Engineer: The target is tRNA threonylcarbamoyladenosine biosynthesis protein TsaE from Eubacteriales: MIGNNIGRNAKPDDVICLVGDLGVGKTIITKGIAEALRINENITSPTFTIVNEYEGVNLNLYHFDTYRIVDENEMWEIGFEEYLYKKGICVIEWADTIKNLIPKNSIWIYIEKDLSKGEEYRKITIEN

The starting antibody Fv, numbered sequentially along each chain, is: VH: QVQLVQSGAEVKKPGASVKVSCKASGYTSDNYLMNWVRQAPGQGLEWMGLIKPASGETNYAQKLQGRVTMTTDTSTSTAYMELRSLRSDDTAVYYCARLDLDTNRVYWGQGTLVTVSS VL: DIQMTQSPSSLSASVGDRVTITCKASQNIRNWFGWYQQKPGKAPKRLIYSAKYLDSGVPSRFSGSGSGTEFTLTISNLQPEDFATYYCQQADLLSWTFGQGTKLEIK

The two are predicted to dock like this:
Amino acid sequence: MIGNNIGRNAKPDDVICLVGDLGVGKTIITKGIAEALRINENITSPTFTIVNEYEGVNLNLYHFDTYRIVDENEMWEIGFEEYLYKKGICVIEWADTIKNLIPKNSIWIYIEKDLSKGEEYRKITIEN
Amino acid sequence: QVQLVQSGAEVKKPGASVKVSCKASGYTSDNYLMNWVRQAPGQGLEWMGLIKPASGETNYAQKLQGRVTMTTDTSTSTAYMELRSLRSDDTAVYYCARLDLDTNRVYWGQGTLVTVSS
Amino acid sequence: DIQMTQSPSSLSASVGDRVTITCKASQNIRNWFGWYQQKPGKAPKRLIYSAKYLDSGVPSRFSGSGSGTEFTLTISNLQPEDFATYYCQQADLLSWTFGQGTKLEIK
Repeated sequence: MIGNNIGRNAKPDDVICLVGDLGVGKTIITKGIAEALRINENITSPTFTIVNEYEGVNLNLYHFDTYRIVDENEMWEIGFEEYLYKKGICVIEWADTIKNLIPKNSIWIYIEKDLSKGEEYRKITIEN
Repeated sequence: QVQLVQSGAEVKKPGASVKVSCKASGYTSDNYLMNWVRQAPGQGLEWMGLIKPASGETNYAQKLQGRVTMTTDTSTSTAYMELRSLRSDDTAVYYCARLDLDTNRVYWGQGTLVTVSS
Repeated sequence: DIQMTQSPSSLSASVGDRVTITCKASQNIRNWFGWYQQKPGKAPKRLIYSAKYLDSGVPSRFSGSGSGTEFTLTISNLQPEDFATYYCQQADLLSWTFGQGTKLEIK
């Protein structure tokens, strides 16, 4: 639900940063964004490829997973800065691993479990 | 409910190859990792590698590099692990283990005994 | 490569006891850590993920703690079904590493 709302309100060059442990639903949020962009392709986390590109009707999705990034130069090698200005939306899972490369006006979404409130409960914090 | 059913036990000679299958049934997402783990008789668990089916990418344990191949067939919801150039110390129970990346739930197959007799 | 070292390698205890198993990682692995239980002839069963969270259906007498390089599994009020072998696990999205195991036996 939140992902669909983000996708409907997305603008060219938006950067959405998703932070949370494995299994909190980062890729599910990305799937909601893709649905709102009318992307028909199957969305999975690009842990090994670092980035997947998806063509939407009006706005492309650049889906990143920076889990394995240990050196910022790895992001330069894939042309990360170019994606920021390609007039699509960048959705970055594990974005805290490359926090120094993220534009200041990016949207940060933190997703946390709290098992005392049930296994399916999620706390979502949005920061600009 | 997700269930993983593996192929049956096999007896092989040294130098042969074995290919173990792992079929998923029930609700599954395609955002997952398939891990393979083996256990020699009386020994601990040894991770062999993983495959990400969406991209076909793999990461193998260093000691098995060059001898192992992991693949998937999405049309049948089946993962495969092939181990070549078998040795007697490859005798083990081989498990598939599916990690759902959206939920962090893990599912294990029942195990497949592979016996390599000299 | 990451090495996971469990202690003790074996442990004898009685029903009702409280037992503790420790695991040390060769480098900082944050909370990318789990505990497994295995009974003879059965597939491993995950008990704890992310160092401290109980997996679905795991009794609350199991608890996990630790982060970084040192992790602990505690079993309170030990039950007959808890006699098994326990494995610690480093588990990230790129690879897994298991400890050598701790056999928990009835005294």

Analyst: Every structure and binding effect here is predicted by computation, not measured.

Engineer: With H: and L: marking the heavy and light chains, and target residues unprefixed, what affinity change is expected from aspartate in place of H:Asn59 and isoleucine in place of L:Leu93?

Analyst: A predicted increase, making this variant the current lead. H:Asp59 reaches Phe48, where asparagine had no steady contact. L:Ile93 gives up Thr47 but keeps Leu22, Tyr67 and the backbone hydrogen bond to Tyr67. Hydrogen bonds also form from H:Asn31 to Thr27 and L:Asp92 to Tyr67. Neither substitution can take sole credit.

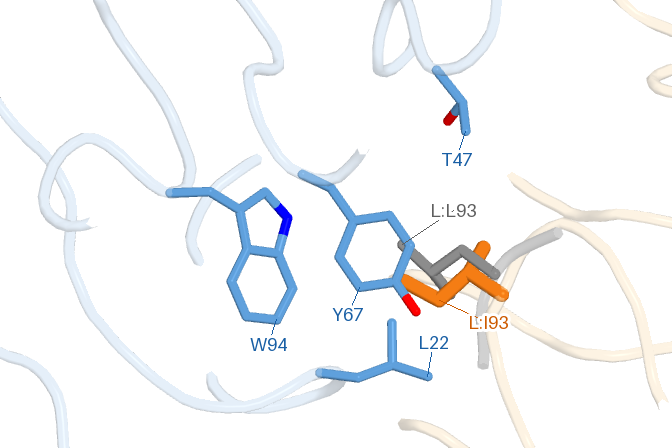
Isoleucine in place of L:Leu93 near Leu22, Thr47, Tyr67 and Trp94, with old side chains gray, new ones orange and target residues blue. Throughout, dashed lines are the polar contacts of just the one model drawn; the text counts only contacts that most of the models share.

Engineer: With arginine in place of H:Lys52 and leucine in place of L:Ile93, how well does it bind?

Analyst: Probably far less well. Arginine stays against Phe48 but loses lysine's hydrogen bond to the Ser45 backbone. Leucine regains Thr47, yet neither it nor L:Asp92 hydrogen-bonds to Tyr67. Keeping a positive charge seems insufficient when these bonds go.

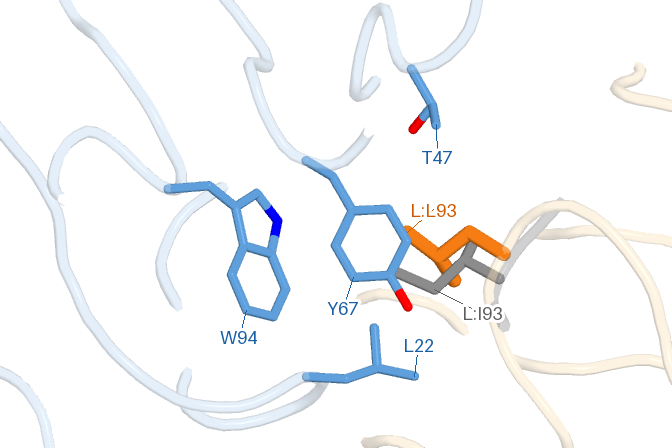
Leucine in place of L:Ile93, beside Leu22, Thr47, Tyr67 and Trp94.

Engineer: Is valine in place of L:Ile93, with aspartate in place of L:Leu94, a gain, a loss or neutral?

Analyst: A large predicted loss, with no reliable placement on the target. These CDR-L3 residues cover Leu22, Thr47, Phe48, Tyr67 and Arg68 in the current lead. Shrinking one and charging the other may sacrifice too much hydrophobic contact.

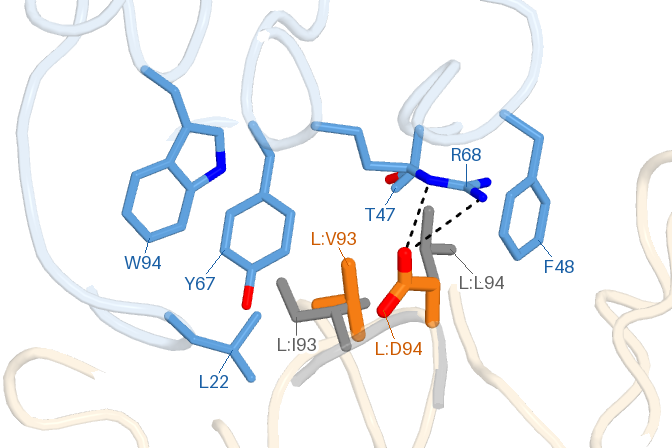
Valine in place of L:Ile93 and aspartate in place of L:Leu94, with Leu22, Phe48, Tyr67 and Arg68.

Engineer: What change is expected from lysine in place of H:Glu57 and aspartate in place of H:Asn104?

Analyst: A large predicted decrease. The original residues rest against Phe48 and Leu22, respectively. Both substitutions alter charge beside nonpolar groups, but the modelled complex is too uncertain to show which matters.

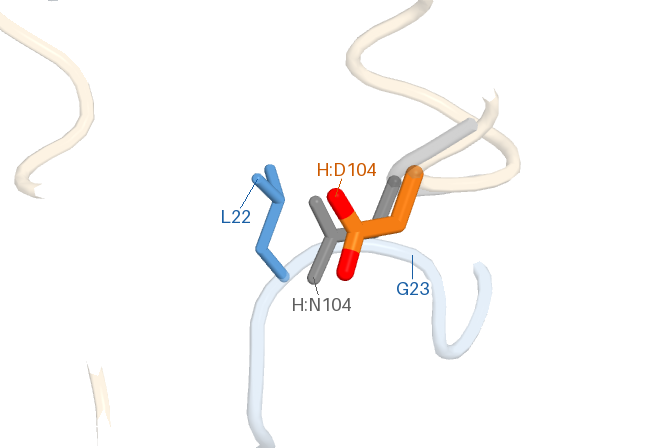
Aspartate in place of H:Asn104, near Leu22 and Gly23.

Engineer: How does it bind with tyrosine in place of both H:Leu101 and L:Leu94?

Analyst: Probably less well. H:Tyr101 keeps Leu22, reaches Ser45 and Thr47, and hydrogen-bonds to Gly23, Asp65 and Trp94. L:Tyr94 adds Tyr67. These richer contacts don't explain the decline, though burying bulky polar rings may carry a cost.

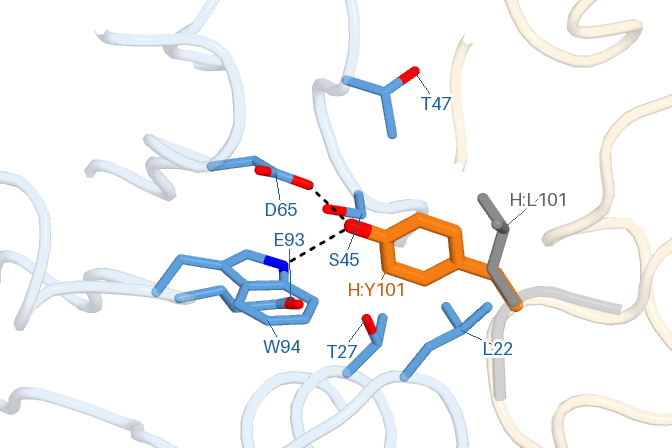
Tyrosine in place of H:Leu101, among Leu22, Ser45, Thr47, Asp65 and Trp94.

Engineer: How would you label isoleucine in place of both H:Arg105 and L:Trp32?

Analyst: A predicted loss. The H:Arg105 salt bridge to Glu119 disappears, since isoleucine has no charge to offer. L:Ile32 retains Tyr67 but lacks tryptophan's reach to Leu22 and Trp94. Hydrogen bonds gained elsewhere apparently don't compensate.

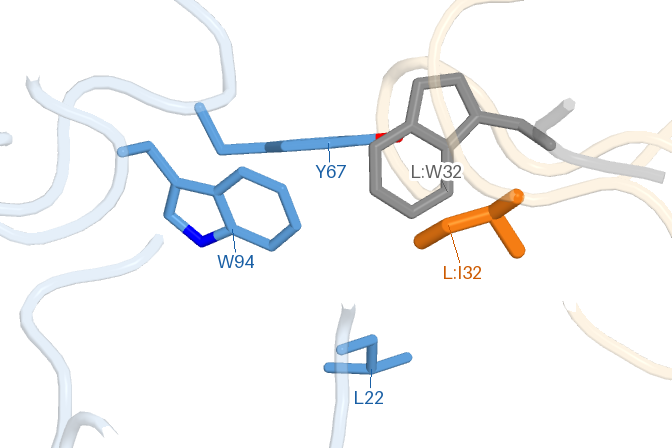
Isoleucine in place of L:Trp32, with Leu22, Tyr67 and Trp94.

Engineer: What is the expected effect of alanine in place of H:Leu101 and methionine in place of L:Asp92?

Analyst: Much weaker predicted binding, without a dependable structure. Alanine is probably too short to cover Leu22 as leucine does, and methionine is a poor substitute for aspartate as a hydrogen-bond partner of Tyr67.

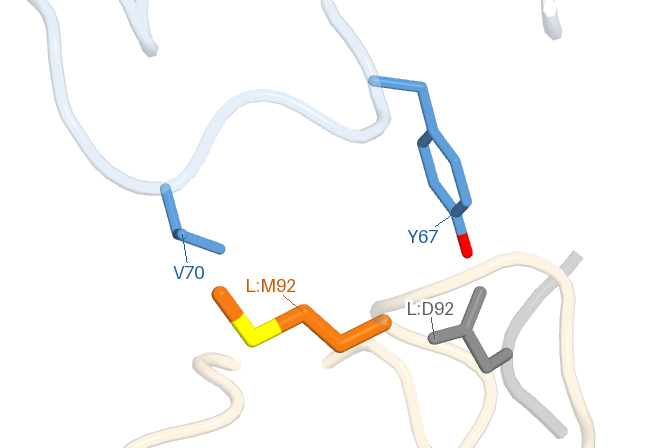
Methionine in place of L:Asp92, near Tyr67 and Val70.

Engineer: And binding with phenylalanine in place of both H:Glu57 and H:Asn104?

Analyst: Probably far worse. Aromatic rings might seem suited to neighboring Phe48 and Leu22, but no credible arrangement emerges. One or both sites may lack room.

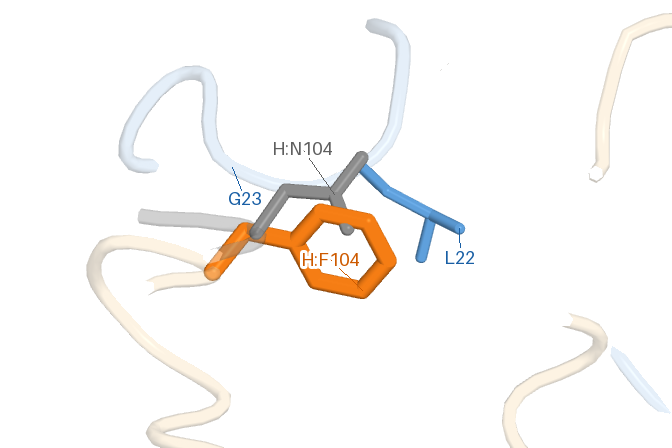
Phenylalanine in place of H:Asn104, beside Leu22 and Gly23.

Engineer: Gain, loss or neutral for histidine in place of H:Asp102 and isoleucine in place of L:Leu94?

Analyst: A large predicted loss, with the binding mode unresolved. H:Asp102 lies against Ile28 and forms a salt bridge with Lys31, which histidine cannot reproduce. Isoleucine's earlier branching could also disturb the fit at Phe48.

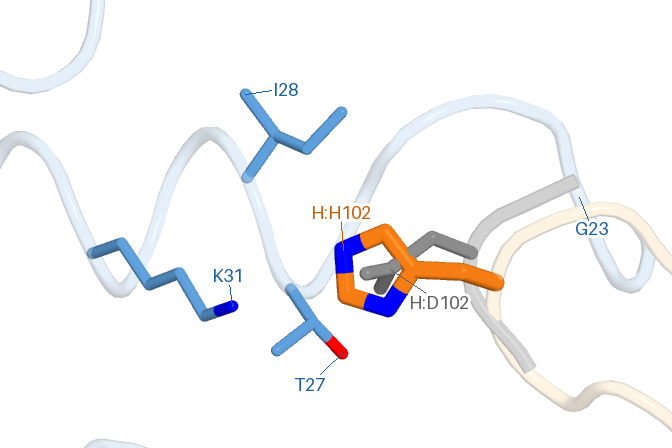
Histidine in place of H:Asp102, with Ile28 and Lys31.

Engineer: What should we expect from isoleucine in place of H:Leu99 and proline in place of L:Ile93?

Analyst: A decrease in predicted affinity. H:Ile99 only grazes Leu22, and L:Pro93 leaves it entirely. Proline also lacks a backbone NH, and the backbone hydrogen bond to Tyr67 vanishes, along with L:Asp92's contact there.

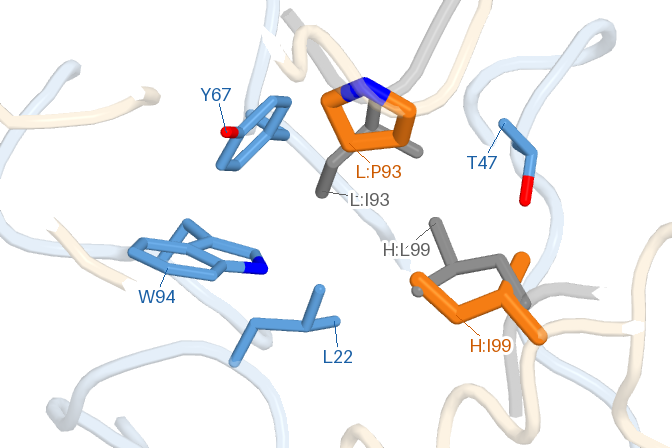
Proline in place of L:Ile93 and isoleucine in place of H:Leu99, around Leu22 and Tyr67.

Engineer: How well does it bind with leucine in place of L:Ile93 and asparagine in place of L:Leu94?

Analyst: Probably much less well. L:Leu93 keeps the backbone bond to Tyr67 this time. L:Asn94 hydrogen-bonds to Arg68 but abandons Thr47 and Phe48, while H:Asn31 and L:Asp92 lose their bonds to Thr27 and Tyr67. The polar gain seems a poor trade.

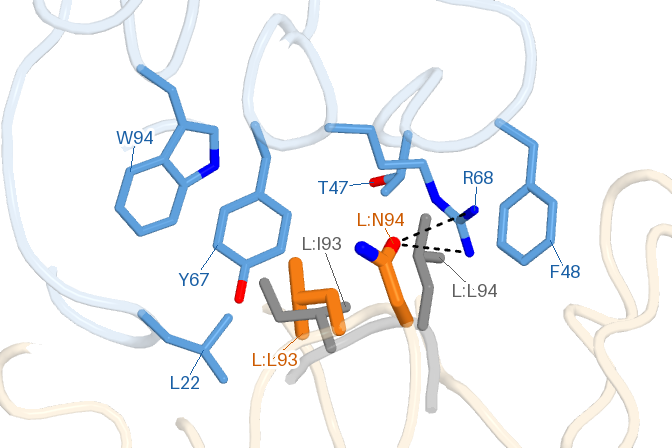
Leucine in place of L:Ile93 and asparagine in place of L:Leu94, with Thr47, Phe48, Tyr67 and Arg68.

Engineer: Which label fits asparagine in place of H:Asp59 and glutamate in place of L:Leu94?

Analyst: Loss, by prediction. L:Glu94 forms a salt bridge with Arg68, but both substituted positions leave Phe48, and H:Leu99 and L:Ile93 slip off Leu22. Again, pairing with Arg68 apparently cannot replace nonpolar contact.

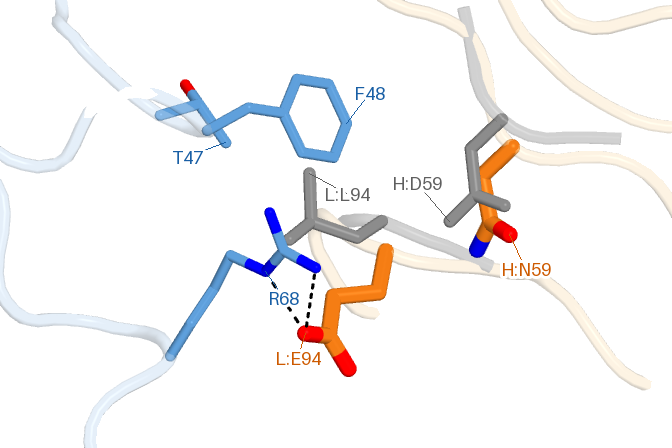
Glutamate in place of L:Leu94 and asparagine in place of H:Asp59, near Thr47, Phe48 and Arg68.

Engineer: What change is expected with glutamine in place of H:Asp102 and valine in place of L:Tyr53?

Analyst: A steep predicted drop, with no trustworthy model of the complex. Glutamine removes the charge facing Lys31, and valine may fall short of Leu115, which tyrosine touches. Either could be responsible.

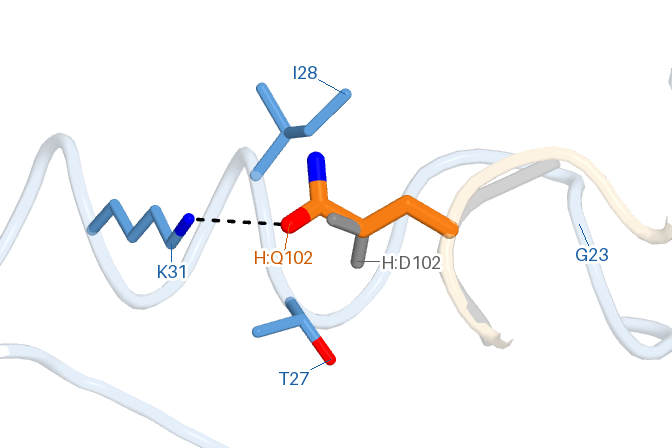
Glutamine in place of H:Asp102, beside Ile28 and Lys31.

Engineer: How does it bind with asparagine in place of H:Glu57 and isoleucine in place of L:Leu54?

Analyst: Probably better, and both carry forward into the current lead. H:Asn57 keeps Phe48 without setting a charge beside the ring, which may help. L:Ile54 brushes Leu115, where leucine had no steady contact. L:Ile93 also gains Trp94, and L:Leu94 gains Tyr67.

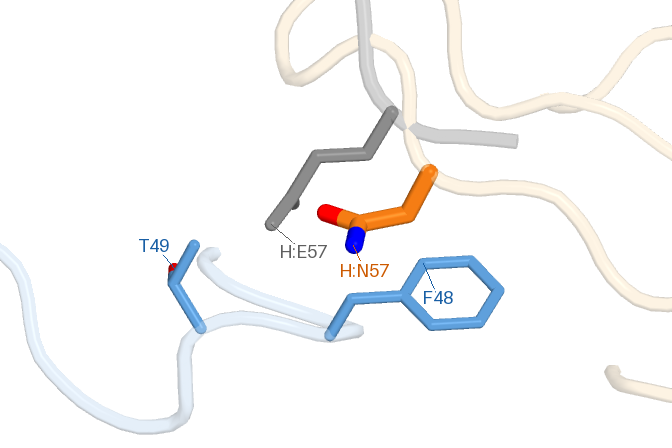
Asparagine in place of H:Glu57, near Phe48 and Thr49.

Engineer: Gain, loss or neutral for asparagine in place of H:Asp59 and aspartate in place of L:Trp32?

Analyst: A predicted gain, so this becomes the current lead. H:Asn59, the starting residue, now holds Phe48 as aspartate did. L:Asp32 only skims Tyr67, which tryptophan lay against. The contacts don't explain the improvement.

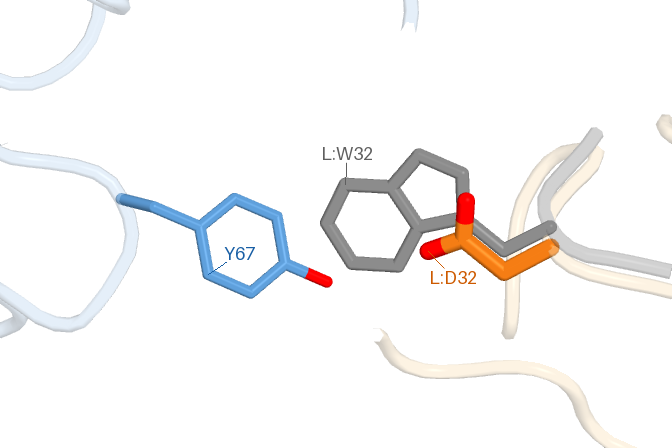
Aspartate in place of L:Trp32, beside Tyr67.

Engineer: What is expected from glutamine in place of H:Asp30 and isoleucine in place of L:Asp92?

Analyst: Lower predicted affinity. Glutamine keeps the hydrogen bond to Asn42 and adds packing there. Isoleucine touches Tyr67 but its side chain cannot hydrogen-bond. Bonds from H:Asn31 to Thr44 and from H:Lys52 to Thr44 and Thr47 also go, plausibly outweighing the added packing.

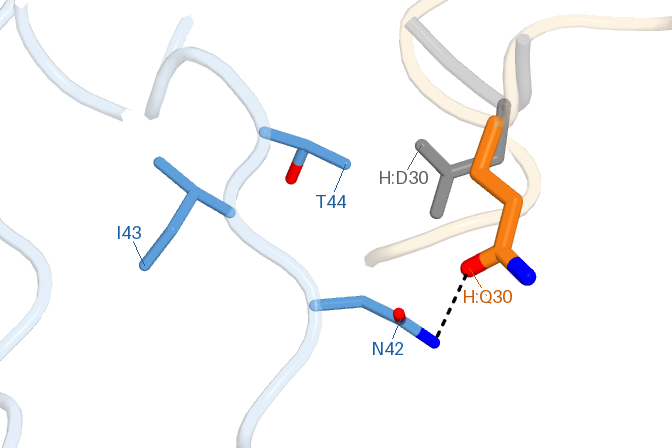
Glutamine in place of H:Asp30, with Asn42, Ile43 and Thr44.

Engineer: How well does it bind with arginine in place of H:Leu33 and proline in place of L:Ile93?

Analyst: Probably far less well, and its position on the target is uncertain. Arginine puts a long, charged chain where leucine just meets Phe48. Proline again threatens the backbone bond to Tyr67, as well as isoleucine's contacts with Leu22 and Trp94.

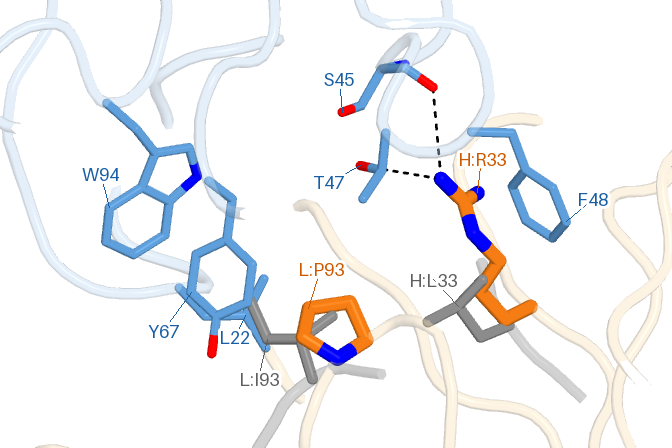
Proline in place of L:Ile93 and arginine in place of H:Leu33, with Leu22, Phe48, Tyr67 and Trp94.

Engineer: Which design comes out best overall?

Analyst: The one carrying H:Asn57, L:Asp32, L:Ile54 and L:Ile93, with H:Asn59 restored. It has a confidently modelled interface and is predicted to bind far better than the start: VH: QVQLVQSGAEVKKPGASVKVSCKASGYTSDNYLMNWVRQAPGQGLEWMGLIKPASGNTNYAQKLQGRVTMTTDTSTSTAYMELRSLRSDDTAVYYCARLDLDTNRVYWGQGTLVTVSS VL: DIQMTQSPSSLSASVGDRVTITCKASQNIRNDFGWYQQKPGKAPKRLIYSAKYIDSGVPSRFSGSGSGTEFTLTISNLQPEDFATYYCQQADILSWTFGQGTKLEIK

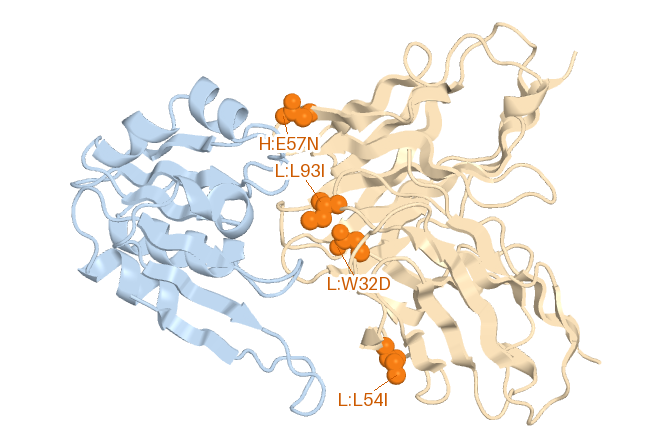
The final complex, with the target pale blue, the binder pale orange and side chains differing from the start as orange spheres.

Engineer: What does this target want from a binder?

Analyst: The predictions favor medium-sized hydrophobic side chains over Leu22, Phe48 and Tyr67: H:Leu50, H:Leu99, H:Leu101, L:Ile93 and L:Leu94. Neutral amides at H:Asn57, H:Asn59 and H:Asn104 border that surface, while L:Tyr53 covers Leu115.

They also favor specific polar partners: H:Asp30, H:Asn31 and H:Lys52 along Asn42 to Thr47, and L:Asp92 and the L:Ile93 backbone at Tyr67. Salt bridges join H:Asp102 to Lys31, and H:Arg105 to Glu119 and Glu120.

They discourage removing those charges, replacing L:Ile93 with proline, trading L:Leu94 for a polar partner of Arg68, and adding aromatic bulk beside Leu22 and Phe48. Because every variant pairs two substitutions, each single-position preference remains an inference.